# Editing a minibinder against a Knr4/Smi1-like protein

The target is a Knr4/Smi1-like domain-containing protein from Luteolibacter pohnpeiensis, possibly just one domain of it. The site is a set of beta strands, bordered by loops and a helix.

Target sequence: MIRLPEIEKLGEPQQQSFREAIEFVLATPLEYFTRWMASNDLFGDDVRLASVIEWGDGQVSIGITQPWYPGVPADLRDIEQYFIHEGWQLLHDPSGHTVFFNYAFGVMAIDAVSRNCYLADYGLQPFDVILREPDENLERFLRIYPA

Starting binder, 88 residues: MKARIFEGKDGRLYLESEDGPRILTHNGGKGPANAVIAVLIVLDYVEDPEKKALLIEYSEKAKKAPPSEREKYAEKIIEVLKTVELDI

Modelled complex:
Amino acid sequence: MIRLPEIEKLGEPQQQSFREAIEFVLATPLEYFTRWMASNDLFGDDVRLASVIEWGDGQVSIGITQPWYPGVPADLRDIEQYFIHEGWQLLHDPSGHTVFFNYAFGVMAIDAVSRNCYLADYGLQPFDVILREPDENLERFLRIYPA
Amino acid sequence: MKARIFEGKDGRLYLESEDGPRILTHNGGKGPANAVIAVLIVLDYVEDPEKKALLIEYSEKAKKAPPSEREKYAEKIIEVLKTVELDI
């Protein structure tokens, strides 16, 4: 989960950073499930729904299983080349975060780093990468323009 | 098919069988929810009735506990899960 600070409470409505533009909140069950289904669709992952827990306070957790990913953590250069080859655009913010965006699907990929992308003999496999659609504020901040 | 639960060096729970290990996780990757999820996945395959009863007890206590107390039940669940034989 990634949570943004509340910019309007800071009194600086025109200032944004990558951290301030990205909200880290607990995902709803549907948002969590949708993110893993997107990983299956976009990266050929094999995330499976396993169970759902309703806690005594009413919160819900979604349990999944994932395959054991063969290979070794990919270095950042290999990760960038994979995403660019697969049609993603590399975006950066001034704080140095790496974000990829796919214009065909309108989806951004966050946290695509070595621990989440293994290189195996069949190629590079992203997993646990955060996939979401940016809102208008984030689109403006990251300079995501219509194709 | 025979299977087992183990905790990897990375702190994640795994369900290992002849088909290879699968990672048991939730959003966030670790925490007391993972232990309860593991019970929900494997409980019907636990043959030892005393261990089955312990897993049920600890899972119900974890679900009812305030968040600050869930970790101790998760630890108890994991200790029991490491000792069970599963025939999936």

All structures here are predicted, and the binding outcomes are calculated from their interfaces rather than measured.

The binder's third strand initially pairs with the backbone of target Ile64, Gln66 and Trp68, while its helices cover target Ile53 and Trp55. Each variant is made from the parent sequence, the best design so far. Target residues are labelled as such; all others belong to the binder.

## The helices and the paired strand

With methionine in place of Lys63, computed binding goes down. The lysine, in the second helix, lies against target Ile53 and Trp55 and forms a backbone hydrogen bond with target Gly56. The variant has no reliable placement on the target, which suggests that a long nonpolar chain does not supply everything lysine does.

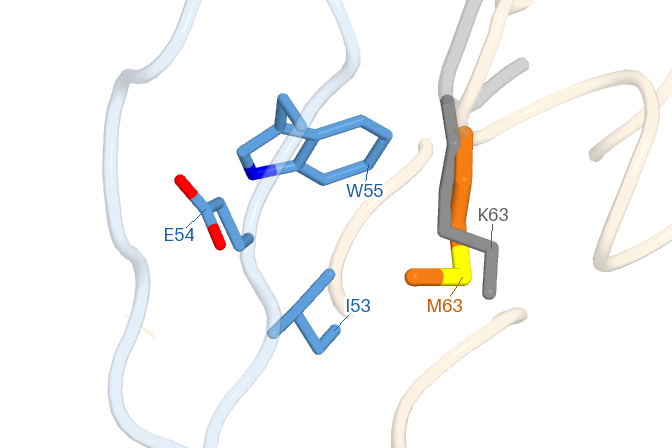
Methionine in place of Lys63 near target Ile53 and Trp55, with the old side chain gray, the new one orange and target residues blue. Here and below, any dashes link polar atoms that lie close in one sampled model; the discussion ignores those that don't recur across predictions.

Lysine in place of Arg22, tryptophan in place of Lys63 and isoleucine in place of Arg70 are together expected to hurt. In the parent sequence, Arg22 on the third strand forms a salt bridge with target Asp46, and Arg70 on the third helix forms one with target Asp57. The new arrangement is uncertain, and no single edit can be blamed.

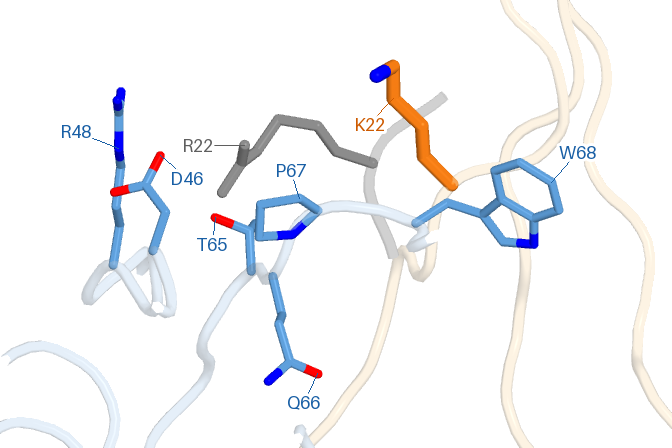
Lysine in place of Arg22, beside target Asp46, Arg48 and Thr65.

Leucine in place of Arg22, tyrosine in place of Ile23 and methionine in place of Ala33 leave predicted affinity about level. Leu22 gives up the arginine's polar contacts, while Tyr23 keeps its backbone bond to target Gln66 and adds packing there. Met33, in the first helix, meets target Trp55 as alanine does, though Val36 and Leu40 each lose packing. Gains may offset losses, and the parent sequence stays.

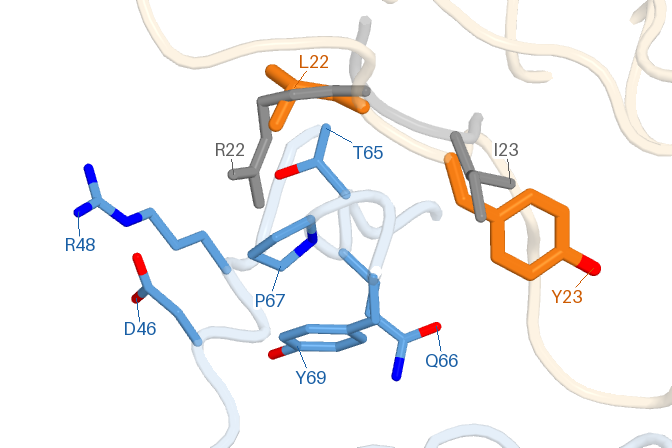
Leucine in place of Arg22 and tyrosine in place of Ile23, near target Asp46, Gln66 and Pro67.

A variant with lysine in place of Leu24, aspartate in place of Asn27 and tryptophan in place of Ala33 is predicted to bind more weakly. Leu24 only grazes the target, whereas Asn27, in the loop after the strand, hydrogen-bonds to target Tyr32 and Arg35. A bulky Trp33 could crowd target Trp55, but without a dependable model the cause remains open.

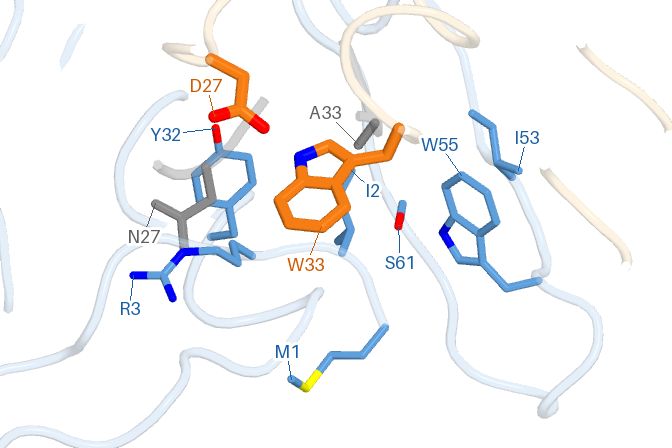
Tryptophan in place of Ala33 and aspartate in place of Asn27, with target Tyr32, Ile53 and Trp55.

With phenylalanine in place of Arg70, predicted affinity falls. Arginine both rests on target Trp55 and pairs with target Asp57. An aromatic ring cannot make that salt bridge, a plausible cost, although the variant's own contacts are unresolved.

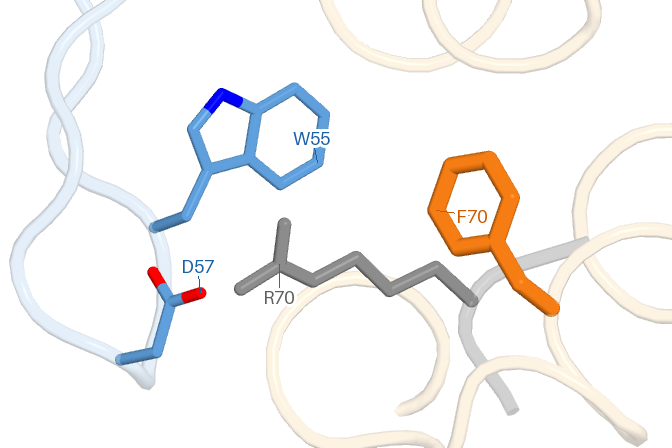
Phenylalanine in place of Arg70, beside target Trp55 and Asp57.

Arginine in place of Ile37 is expected to hurt binding. This first-helix isoleucine sits against target Ile53 and Gly63. No convincing complex emerges, perhaps because a long, charged side chain fits poorly on that nonpolar patch.

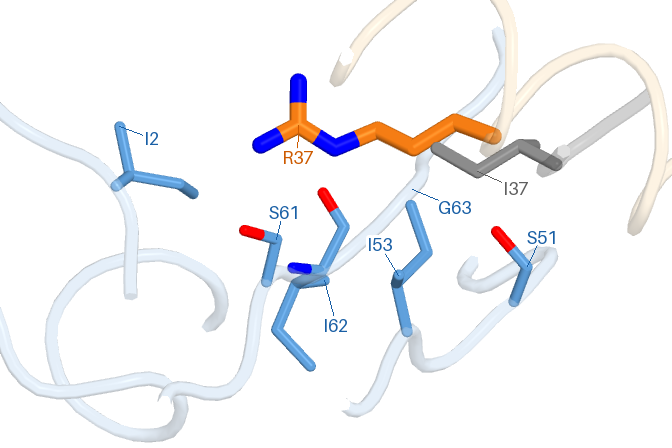
Arginine in place of Ile37, near target Ser51, Ile53 and Gly63.

With valine in place of Thr25, glycine in place of Ala62 and glutamate in place of Arg70, computed binding goes down. Thr25 pairs with target Ile64, and Ala62 just brushes target Trp55. Glycine may loosen the second helix and glutamate may repel target Asp57, but the binder's position is too uncertain to tell.

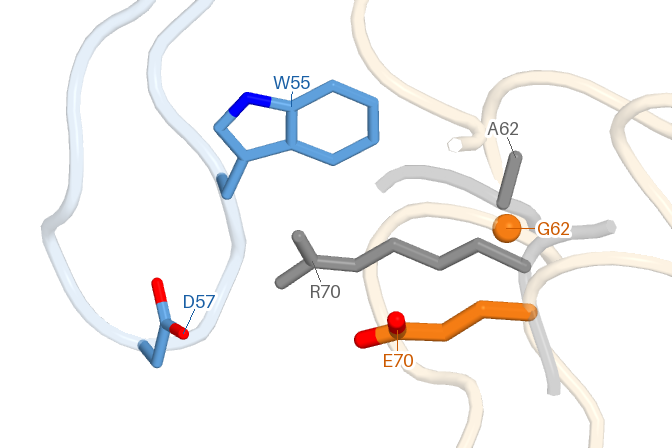
Glutamate in place of Arg70 and glycine in place of Ala62, overlaid on the earlier pose near target Trp55 and Asp57.

Serine in place of Arg22 gives a variant predicted to bind more weakly. Besides its salt bridge, the arginine hydrogen-bonds to target Asp46 and Thr65 and lies along target Arg48, Gln66 and Pro67. Serine is probably too short for this network, though the variant cannot be placed reliably.

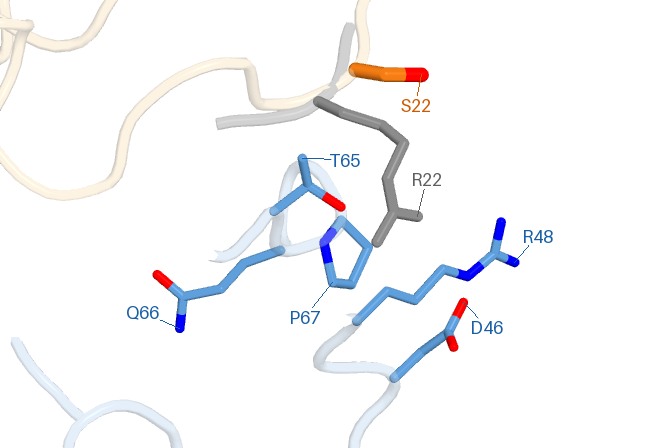
Serine in place of Arg22, overlaid on the earlier pose near target Asp46, Arg48 and Thr65.

## Along the strand and across the helical face

With asparagine in place of Pro21, predicted affinity rises sharply, and this variant becomes the parent sequence. Both residues touch target Trp68 and share a backbone hydrogen bond with it, so the contacts do not explain the gain. Removing proline's ring may let the strand adopt a better pairing geometry.

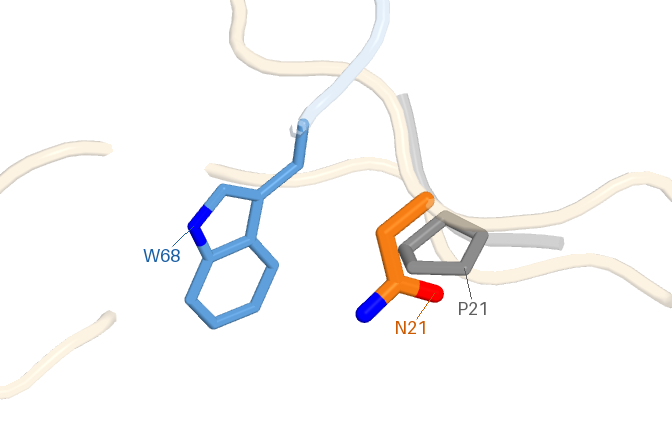
Asparagine in place of Pro21, beside target Trp68.

Phenylalanine in place of both Leu40 and Ile41, with alanine in place of Lys63, is expected to hurt greatly. The original first-helix pair covers target Ala50, Ser51 and Ile53, and Lys63 also meets that isoleucine. The rings may be too large and alanine too short, but there is no trustworthy structure and the effects cannot be separated.

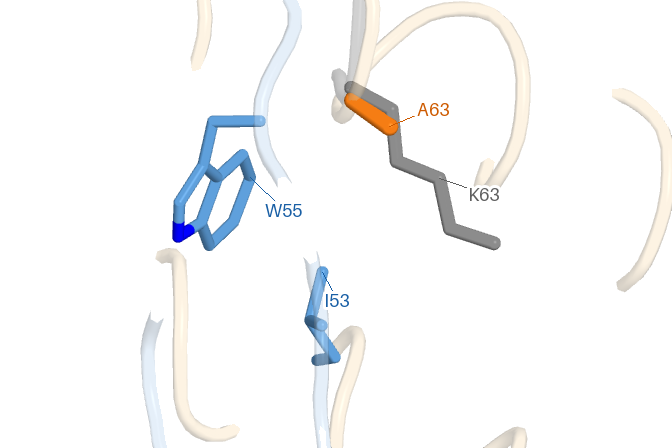
Alanine in place of Lys63, near target Ile53 and Trp55.

With arginine in place of Thr25, the binder is predicted to bind much more tightly, and the edit is carried forward. Arg25 preserves the backbone bond and packing with target Ile64. It also lies against target Trp36, hydrogen-bonds to target Gln66 and forms a salt bridge with target Asp128, while Leu24 settles onto target Thr65. The gain likely comes from a long chain whose charged tip reaches partners that threonine cannot.

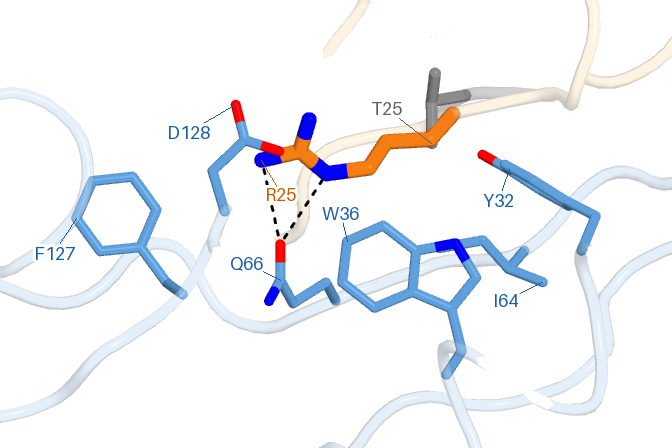
Arginine in place of Thr25, among target Trp36, Ile64, Gln66 and Asp128.

With aspartate in place of both Asn27 and Leu40, and glutamine in place of Arg70, computed binding goes up. All three edits enter the parent sequence. Asp27 keeps the hydrogen bonds that Asn27 by now makes to target Ile62 and adds packing with target Ser61 and Ile62. Asp40 hydrogen-bonds to target Ser51 but leaves target Ile53. Gln70 loses the salt bridge to target Asp57, yet Lys30 in the loop takes it over and contacts target Trp55. That handover may explain why losing Arg70 is tolerated here, though no edit can be credited alone.

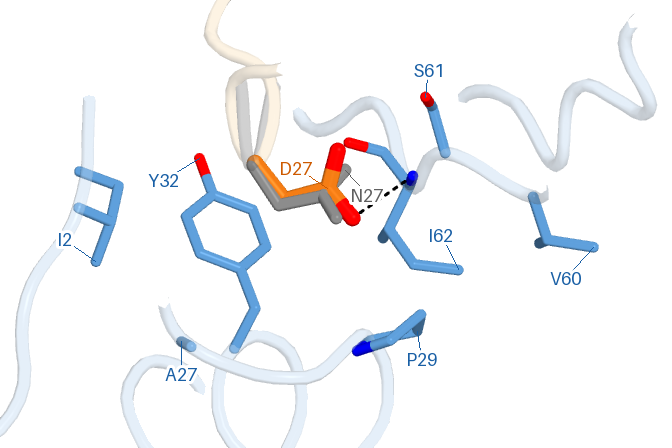
Aspartate in place of Asn27, near target Tyr32, Ser61 and Ile62.

## The strand, the loop and the first helix

Tyrosine in place of Leu24 makes predicted affinity fall steeply. Either residue contacts target Thr65, but Arg22 now loses its packing with target Arg48 and its bond to the backbone of target Thr65. Ala33 also parts from target Trp55. The larger ring seems to disturb the surrounding fit.

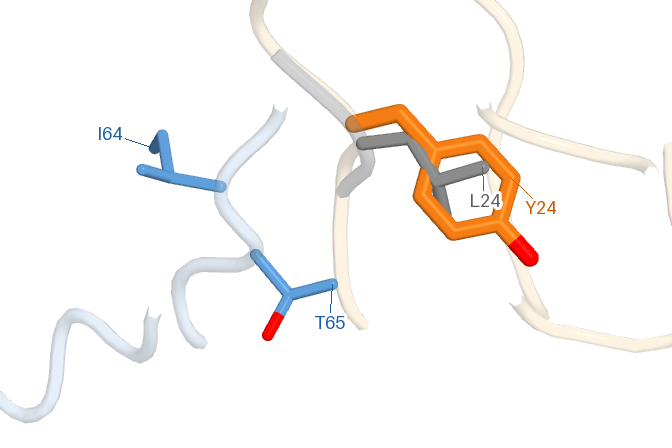
Tyrosine in place of Leu24, beside target Ile64 and Thr65.

Alanine in place of Tyr14, glutamate in place of Lys30 and arginine in place of Ala33 leave computed binding essentially unchanged. The binder shifts, with Ala14 on the second strand still touching target Trp68. Glu30 loses target Trp55 and Asp57, while Arg33 engages both and hydrogen-bonds to target Gln59. The relocated positive charge may compensate, but the edits are not kept.

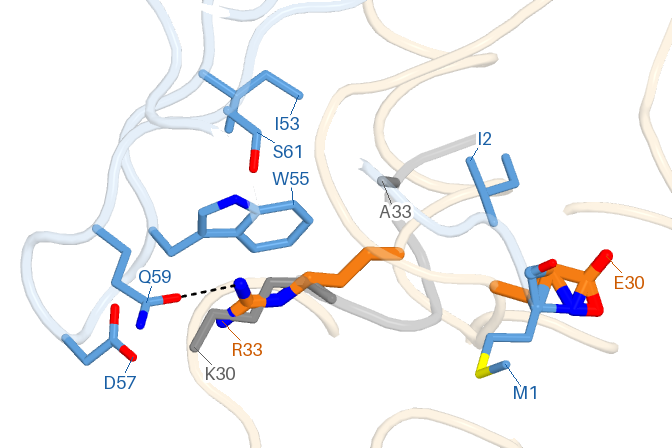
Arginine in place of Ala33 and glutamate in place of Lys30, near target Trp55, Asp57 and Gln59.

With valine in place of Arg25, the binder is predicted to bind far more weakly. Valine only skims target Ile64, without the backbone bond or the contacts to target Trp36, Gln66 and Asp128. The binder moves, and Lys30 loses its salt bridge too. This supports reading Arg25 as an anchor.

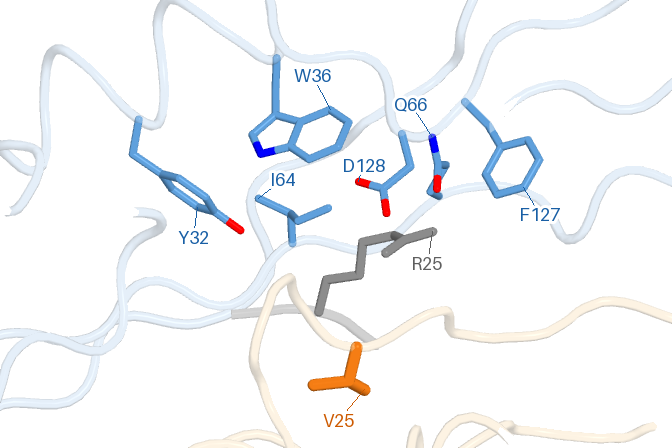
Valine in place of Arg25, among target Trp36, Ile64, Gln66 and Asp128.

Isoleucine in place of Val36 makes little difference to predicted affinity and is not retained. The larger first-helix residue reaches target Trp55 as well as target Ile53, but Lys63 loses contact with that tryptophan, possibly an even trade.

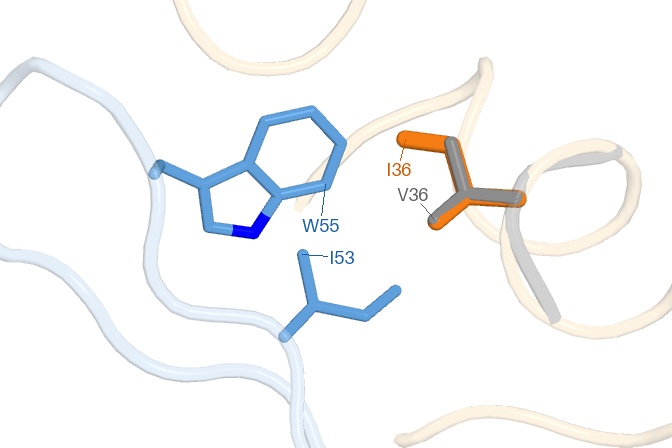
Isoleucine in place of Val36, beside target Ile53 and Trp55.

With leucine in place of Asp27, computed binding holds roughly steady, and the parent sequence stands. Leucine keeps the contact with target Tyr32 and the backbone pairing with target Ile62, while other contacts come and go. A negative charge therefore seems unnecessary here.

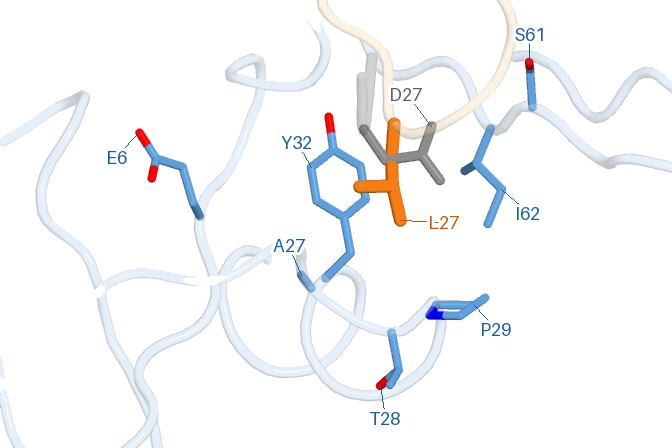
Leucine in place of Asp27, near target Tyr32, Ser61 and Ile62.

Glutamate in place of Arg22 is expected to hurt severely. The salt bridge and hydrogen bonds vanish, leaving only glancing contact from target Thr65 to Trp68. Although target Arg48 is close, glutamate does not pair with it, and target Asp46 may repel the new charge.

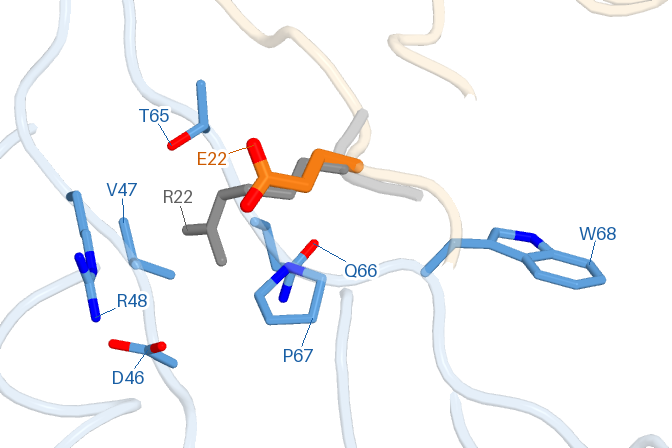
Glutamate in place of Arg22, near target Asp46, Arg48 and Thr65.

## The whole interface

The best design overall carries Asn21, Arg25, Asp27, Asp40 and Gln70. It is predicted to bind far more tightly than the starting binder, and its interface is modelled with confidence.

Final sequence: MKARIFEGKDGRLYLESEDGNRILRHDGGKGPANAVIAVDIVLDYVEDPEKKALLIEYSEKAKKAPPSEQEKYAEKIIEVLKTVELDI

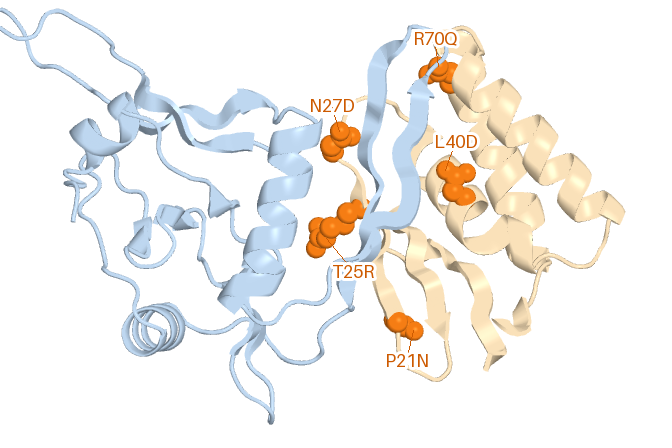
The final complex, with the target pale blue, the binder pale orange and side chains that differ from the start as orange spheres.

The predictions favor a binder whose strand and following loop pair with the backbone of target Ile62, Ile64, Gln66 and Trp68. They prefer asparagine to proline at binder position 21, and favor arginines at 22 and 25 that reach target Asp46 and Asp128. Leucine suits position 24, while 27 accepts either aspartate or leucine.

On the helical face, they favor nonpolar residues at 36 and 37, lysine at 63, and a positive charge near target Trp55 and Asp57, which can apparently come from position 30, 33 or 70. Aspartate at 40 offers target Ser51 a hydrogen bond, though its benefit is not isolated.

The single edits predicted to be worth avoiding are serine or glutamate at 22, tyrosine at 24, valine at 25, arginine at 37 and methionine at 63, along with phenylalanine at 70 when Arg70 is the partner of target Asp57.